Biochemist: What does the starting design look like on its target, a MutT/NUDIX family protein from Paracoccus?

The target is MTQDQAAGAPETAPCHSASFHGAKLLLIHDGALLTALRDNFPHIPFPHHWDLPGGGREGGESPVACARRELFEEFGLDLAPARMTGRSYPAVGAPGQVSWFFRGEITAAEIAAIRFGEEGECWQMMPIADYLAHPKAVPHFKTRVRDALGL

The starting minibinder, 92 residues long, is MKSLEEILKILEAFKKFLDEEKEKVKKSGKSEKNLKELEELDKLEKILNEAKEILKKSEDGDPEILEMQYERLMMISYYEYDKVIKKRRRKR

Backbone model:
Amino acid sequence: MTQDQAAGAPETAPCHSASFHGAKLLLIHDGALLTALRDNFPHIPFPHHWDLPGGGREGGESPVACARRELFEEFGLDLAPARMTGRSYPAVGAPGQVSWFFRGEITAAEIAAIRFGEEGECWQMMPIADYLAHPKAVPHFKTRVRDALGL
Amino acid sequence: MKSLEEILKILEAFKKFLDEEKEKVKKSGKSEKNLKELEELDKLEKILNEAKEILKKSEDGDPEILEMQYERLMMISYYEYDKVIKKRRRKR
């Protein structure tokens, strides 16, 4: 069992949590999910697919630090750790590692303040049902969104 | 759904991209940073080569299974490739 919460109760993570390779955020406002459209390069995984904020671990950062760094770099937003609830999952193709997914709520003011970075073509608040049904949403992340929402 | 031929062509494009990036890093010198970058590129290349071999062994299989295997292999490389791509954008 590798499911842990990075924020909130102190008993949700062991002192030496399993190594992780990346962190993603499921940021919700009024039934919509913050997404970004991946660049359409033919030589990258999932070109021109709708993706979630987040990315790979850099340095020795914690899962929360990774998620916050990626969110700031990609969207210019900074979310306090207390607003984030995390779960870890076995990493695909990386035995002994986990990937982290953090759920949080963002405000209309925060959405209005987004400063989209240079990674990806565009962003949108996509209604959750549309994301789950979208033929060009990264398929693996649909599973994580469903799990986080009890769908 | 993609055919096996289309998938293999995509993986060859990935391979060519990785070869080009490795040459750029080698031309930048032998710093500790560059050696680490070469290790990351080598790791990603190994993942893609193994993916190619797995998919070739599945060539007579169910097209839906082939697509699931392709998507899984793309997800395996996803975070590692993201790191490579971000580093290249930040150097612009």
């Amino acid at each position: 069992m590798t499911q842990d919460q990075a924020a909130g109760a102190p008993e949700t993570a062991p002192c030496h949590s399993a190594s992780f390779h990346g962190a993603k955020l499921l940021l919700i406002h009024d039934g919509a999910l913050l997404t970004a459209l991946r660049d359409n390069f033919p030589h990258i995984p999932f070109p021109h697919h709708w993706d979630l904020p987040g990315g790979g671990r850099e340095g020795g950062e914690s899962p929360v630090a990774c998620a916050r760094r990626e969110l700031f770099e990609e969207f210019g937003l900074d979310l306090a750790p207390a607003r984030m609830t995390g779960r870890s999952y076995p990493a695909v193709g990386a035995p002994g590692q986990v990937s982290w997914f953090f759920r949080g709520e963002i405000t209309a003011a925060e959405i209005a303040a987004i400063r989209f970075g240079e990674e990806g073509e565009c962003w949108q608040m996509m209604p959750i049902a549309d994301y789950l049904a979208h033929p060009k949403a990264v398929p693996h992340f649909k599973t994580r969104v469903r799990d986080a929402l009890g769908l | 759904m993609k055919s096996l031929e289309e998938i293999l062509k995509i993986l060859e494009a990935f391979k060519k991209f990785l070869d080009e990036e490795k040459e750029k890093v080698k031309k930048s010198g032998k710093s500790e940073k560059n050696l680490k970058e070469l290790e990351e590129l080598d790791k990603l290349e190994k993942i893609l080569n193994e993916a190619k071999e797995i998919l070739k062994k599945s060539e007579d299989g169910d097209p839906e299974i082939l697509e699931m295997q392709y998507e899984r292999l793309m997800m395996i490389s996803y975070y590692e490739y993201d790191k490579v791509i971000k580093k290249r954008r930040r150097k612009r």

Structural biologist: All structures and outcomes here are computed, and none has been tested experimentally. The binder's helix 3 runs from the target's F46, V92 and F141 to an acidic patch around target E70 and E119. Helix 1 rests against the target loop containing H43.

Biochemist: What does I to L at binder position 76 do?

Structural biologist: That variant ranks lower than the start. Isoleucine, on helix 3, lies against target V92 and G93, whereas leucine reaches only G93. Branching close to the backbone may fit this loop better.

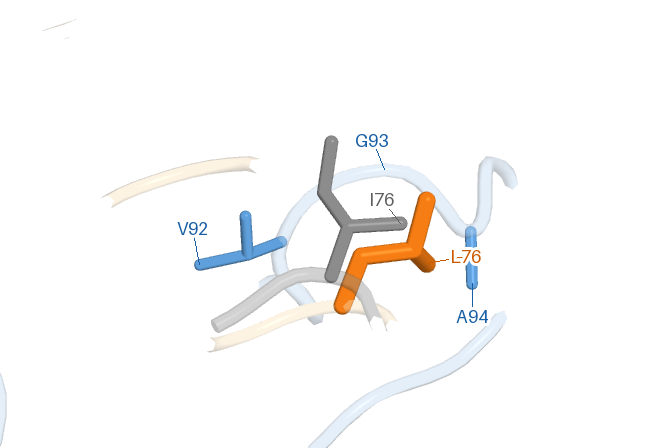
I to L at position 76 near target V92 and G93, with the old side chain gray, the new one orange and target residues blue. The close-ups each come from a single predicted structure, whose polar contacts are dashed; a bond that most other predictions lack is treated as absent in the text.

Biochemist: And M to Q at position 74?

Structural biologist: It is a predicted gain and becomes the best design so far. Glutamine keeps methionine's contacts from helix 3 to target P45 and F46, and its amide adds a hydrogen bond to the F46 backbone, probably the source of the benefit. Binder Y81 also gains a hydrogen bond to target H43, while binder F14 loses touch with target I44 and P45.

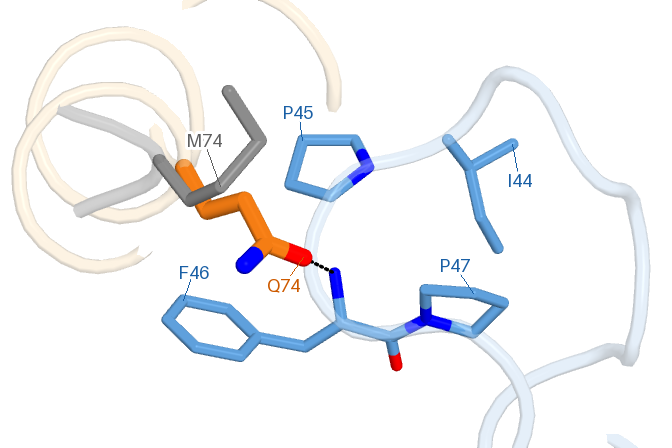
M to Q at position 74, beside target P45 and F46.

Biochemist: With Q74 carried forward, what about D to N at position 82?

Structural biologist: The calculation disfavors it. This helix 3 aspartate hydrogen bonds to the backbone of target G56, despite sitting near the like charges of target E70 and E119. Asparagine removes the charge and bonds to target R38 instead, so the backbone bond may be worth more than relief from repulsion.

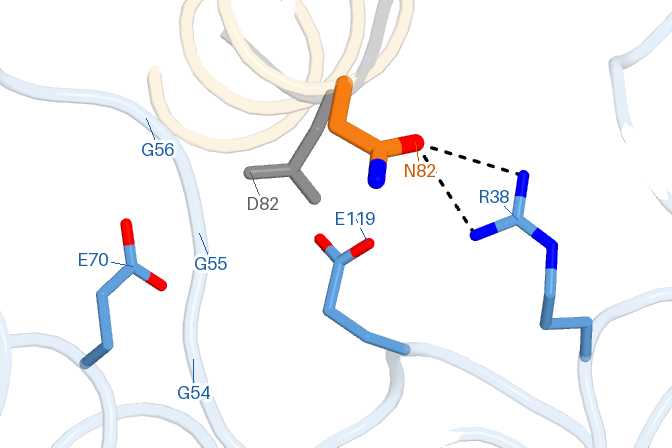
D to N at position 82, with target R38, G56, E70 and E119.

Biochemist: Next door, how does K to E at position 83 fare?

Structural biologist: It is a large predicted loss. Lysine only grazes target R57, but glutamate lies against target E58. Bringing the two negative charges together is the likely cost.

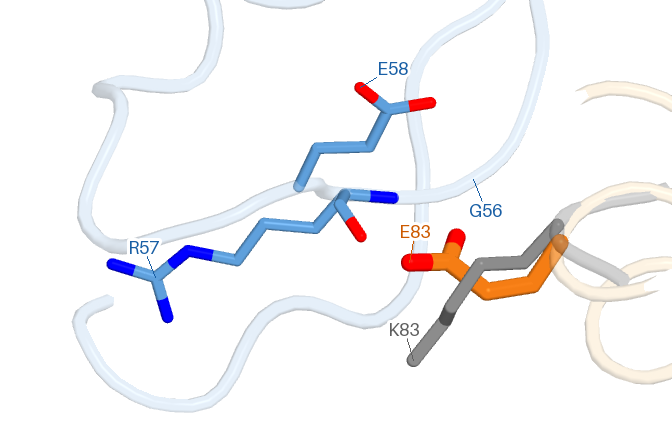
K to E at position 83, near target R57 and E58.

Biochemist: On helix 1, what comes of A to E at position 13?

Structural biologist: The ranking hardly moves, so alanine stays. Alanine brushes target H43, and glutamate just skims P42 and H43. Elsewhere, binder R90 gains salt bridges to target E70 and E119 while binder Y81 and R89 lose contacts, changes that may cancel.

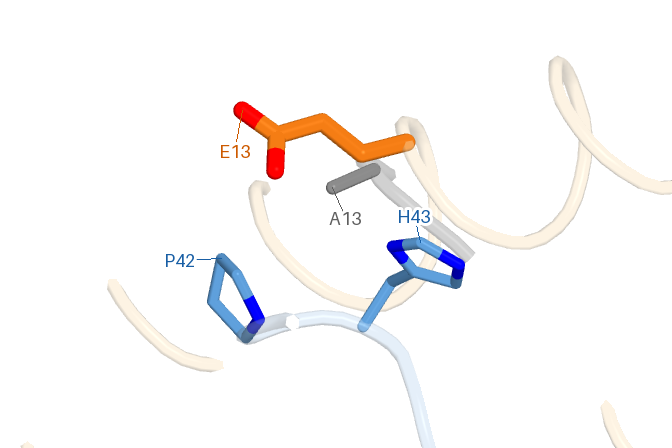
A to E at position 13, beside target P42 and H43.

Biochemist: What about E to I at position 71?

Structural biologist: That makes a poorer predicted binder. Glutamate, on helix 3, touches both F46 and P139 of the target. Isoleucine keeps only F46, and binder M75 loses target F141. Reach may count for more here than hydrophobicity.

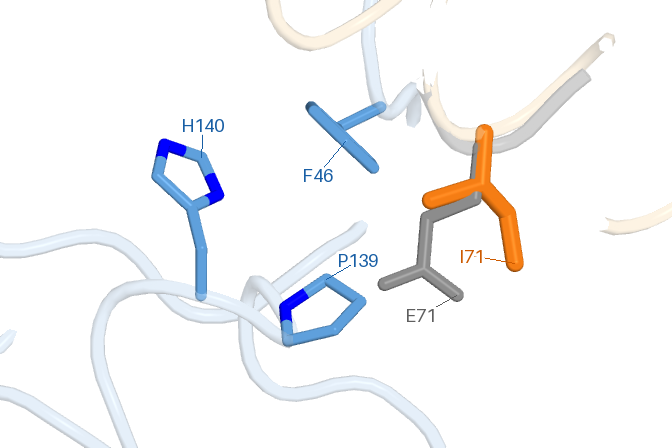
E to I at position 71, with target F46 and P139.

Biochemist: And Y to E at position 78?

Structural biologist: It is predicted to destabilize the complex greatly. From helix 3, tyrosine hydrogen bonds to target K24 and D51 and rests against R38 and F141. Glutamate forms salt bridges with K24 and R38, but gives up F141 and puts a negative charge beside D51. The new bridges apparently cannot replace a ring with a neutral, polar tip.

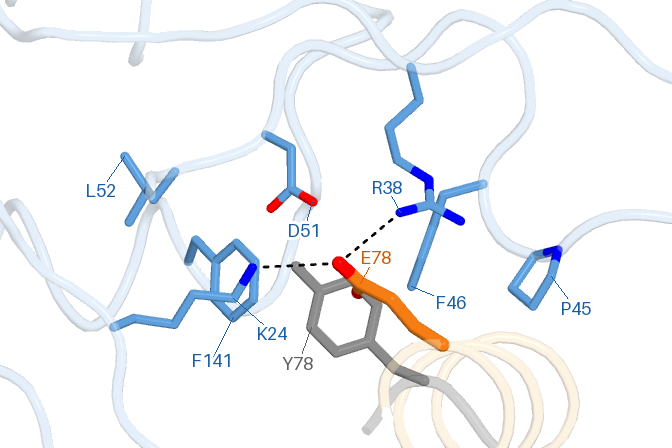
Y to E at position 78, among target K24, R38, D51 and F141.

Biochemist: How does K to R at position 86 compare?

Structural biologist: It ranks lower. Both side chains reach from helix 3 to form salt bridges with target E70, E74 and E119, but arginine also approaches the positive target R38, and binder Y81 loses target H43. The broader charged group may fit this site less well.

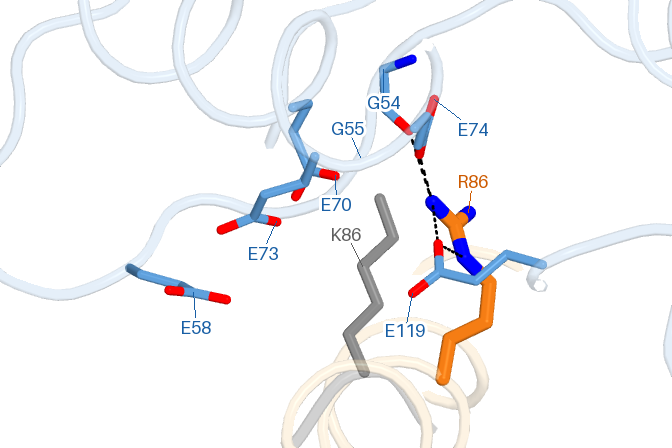
K to R at position 86, with target E70, E74 and E119.

Biochemist: What happens with Q to L at position 74?

Structural biologist: The variant ranks far below the best design so far. Leucine still touches target P45 and F46 but cannot bond to the backbone, and binder E71 and Y81 lose contacts too. That supports a role for the amide, although methionine also lacks one, so leucine's shape may add to the cost.

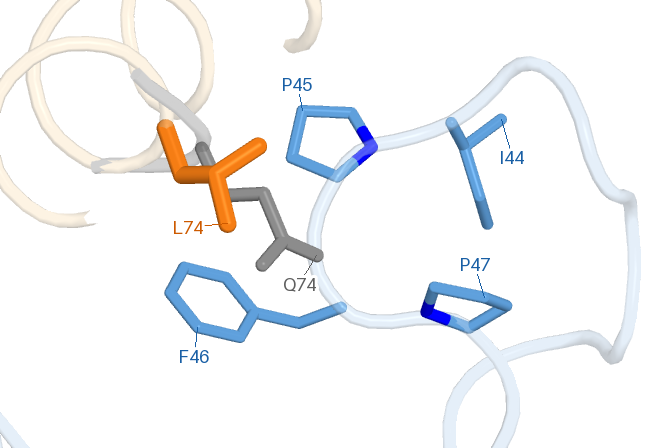
Q to L at position 74, beside target P45 and F46.

Biochemist: And F to H at position 14?

Structural biologist: This mutation is favored by the calculation and joins Q74 in the best design so far. Phenylalanine, on helix 1, touches only target H43. Histidine touches H43 and I44 and hydrogen bonds to the P42 backbone, which plausibly outweighs binder Y81 losing its contacts with target H43 and I44. Binder D82 also settles against target G55.

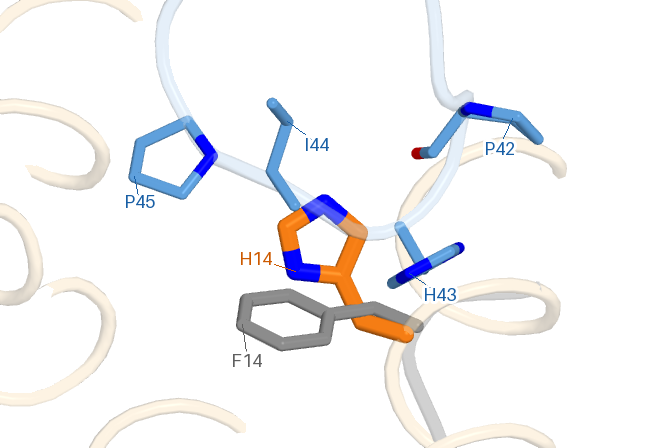
F to H at position 14, with target P42, H43 and I44.

Biochemist: With H14 and Q74 in place, what does M to E at position 75 do?

Structural biologist: The prediction is essentially unchanged, and methionine stays. It contacts target F46, V92, H140 and F141 from helix 3, while glutamate keeps only F46 and H140. The contacts don't explain why that loss is tolerated.

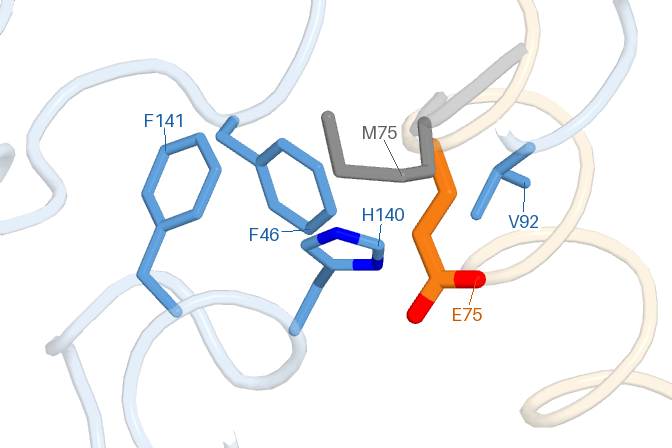
M to E at position 75, among target F46, V92, H140 and F141.

Biochemist: What about Y to D at position 79?

Structural biologist: That is a predicted loss. This helix 3 tyrosine spreads across target H21, G22, K24, G55 and G56, whereas aspartate reaches only H21, and binder M75 loses some packing too. Glycines leave the backbone exposed, and a broad ring probably covers it better than a short acid.

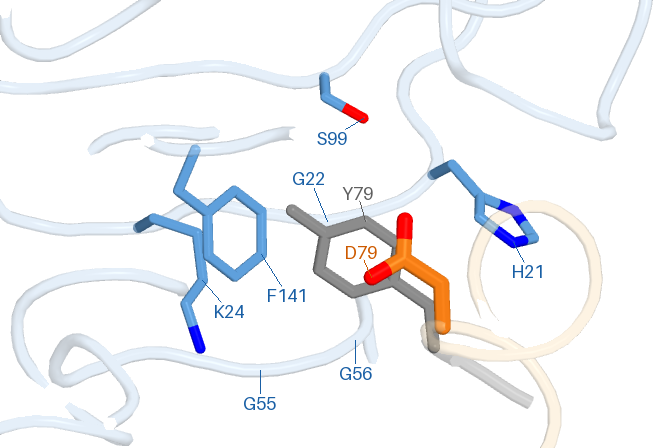
Y to D at position 79, near target H21, G22, K24, G55 and G56.

Biochemist: And K to L at position 86?

Structural biologist: It is predicted to destabilize the complex. In the best design so far, lysine pairs with target E70 and E74 and hydrogen bonds to the G54 backbone. Leucine does neither and scarcely reaches target E119, suggesting that this acidic site needs a positive partner.

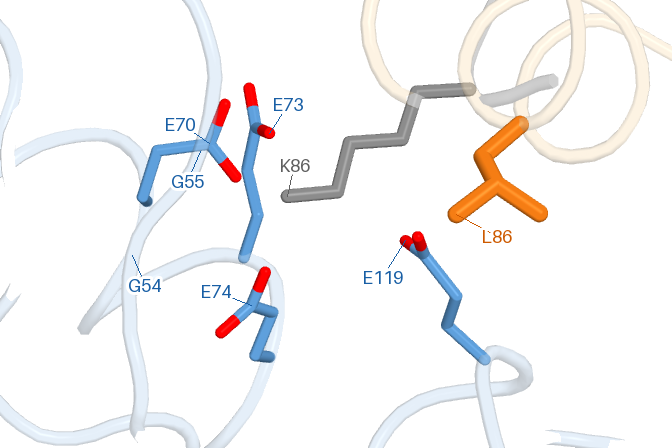
K to L at position 86, with target G54, E70, E74 and E119.

Biochemist: How does I to H at position 76 turn out?

Structural biologist: It ranks about level, so isoleucine remains. Histidine keeps the contacts with target V92 and G93 and adds a hydrogen bond to the G93 backbone, with no evident benefit. Taken with leucine, this suggests that touching both residues matters more than branching itself.

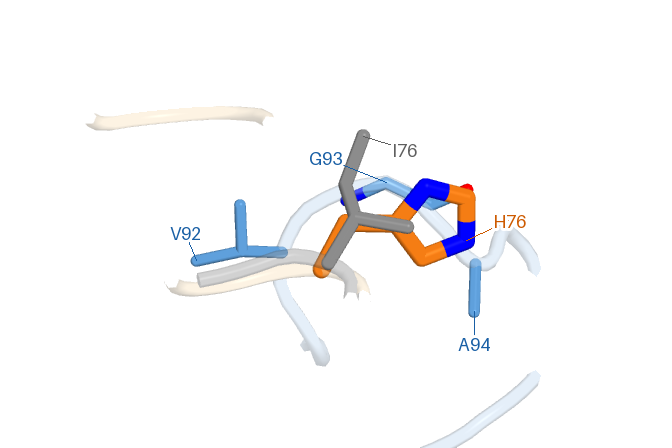
I to H at position 76, beside target V92 and G93.

Biochemist: What does H to K at position 14 give?

Structural biologist: A poorer predicted binder. Lysine still touches target H43, but trades the backbone bond at P42 for one at I44 and no longer packs against I44. Binder Q74 also loses target P45. A compact polar ring seems to suit this loop better than a flexible chain.

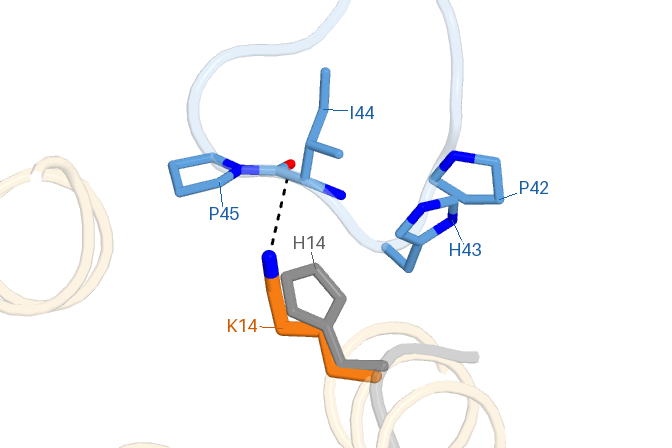
H to K at position 14, with target P42, H43, I44 and P45.

Biochemist: Which design is best overall?

Structural biologist: The one combining M to Q at position 74 with F to H at position 14. It ranks far higher than the start, and its interface is predicted with confidence.

Its sequence is MKSLEEILKILEAHKKFLDEEKEKVKKSGKSEKNLKELEELDKLEKILNEAKEILKKSEDGDPEILEMQYERLQMISYYEYDKVIKKRRRKR

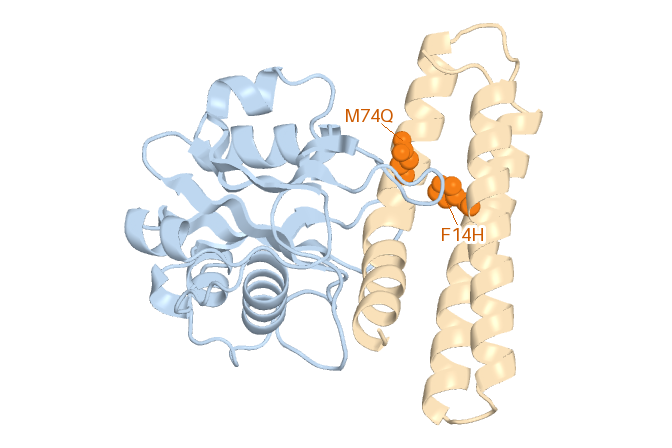
The final complex, with the target pale blue, the binder pale orange and the changed side chains, H14 and Q74, as orange spheres.

Biochemist: So what does this target want from a binder?

Structural biologist: The predictions favor side chains that both pack against the target loop from P42 to F46 and hydrogen bond to its backbone, as binder H14 and Q74 do. Along helix 3, they favor tyrosines at 78 and 79, glutamate over isoleucine at 71, aspartate over asparagine at 82, and lysine at 86 facing the acidic patch. Position 76 accepts isoleucine or histidine, and positions 13 and 75 tolerate glutamate.

They disfavor leucine at 76 or 86, arginine at 86, lysine at 14 and aspartate at 79. The largest predicted losses come from leucine at 74 and from glutamate at 78 or 83, where it lands beside one of the target's own acidic residues.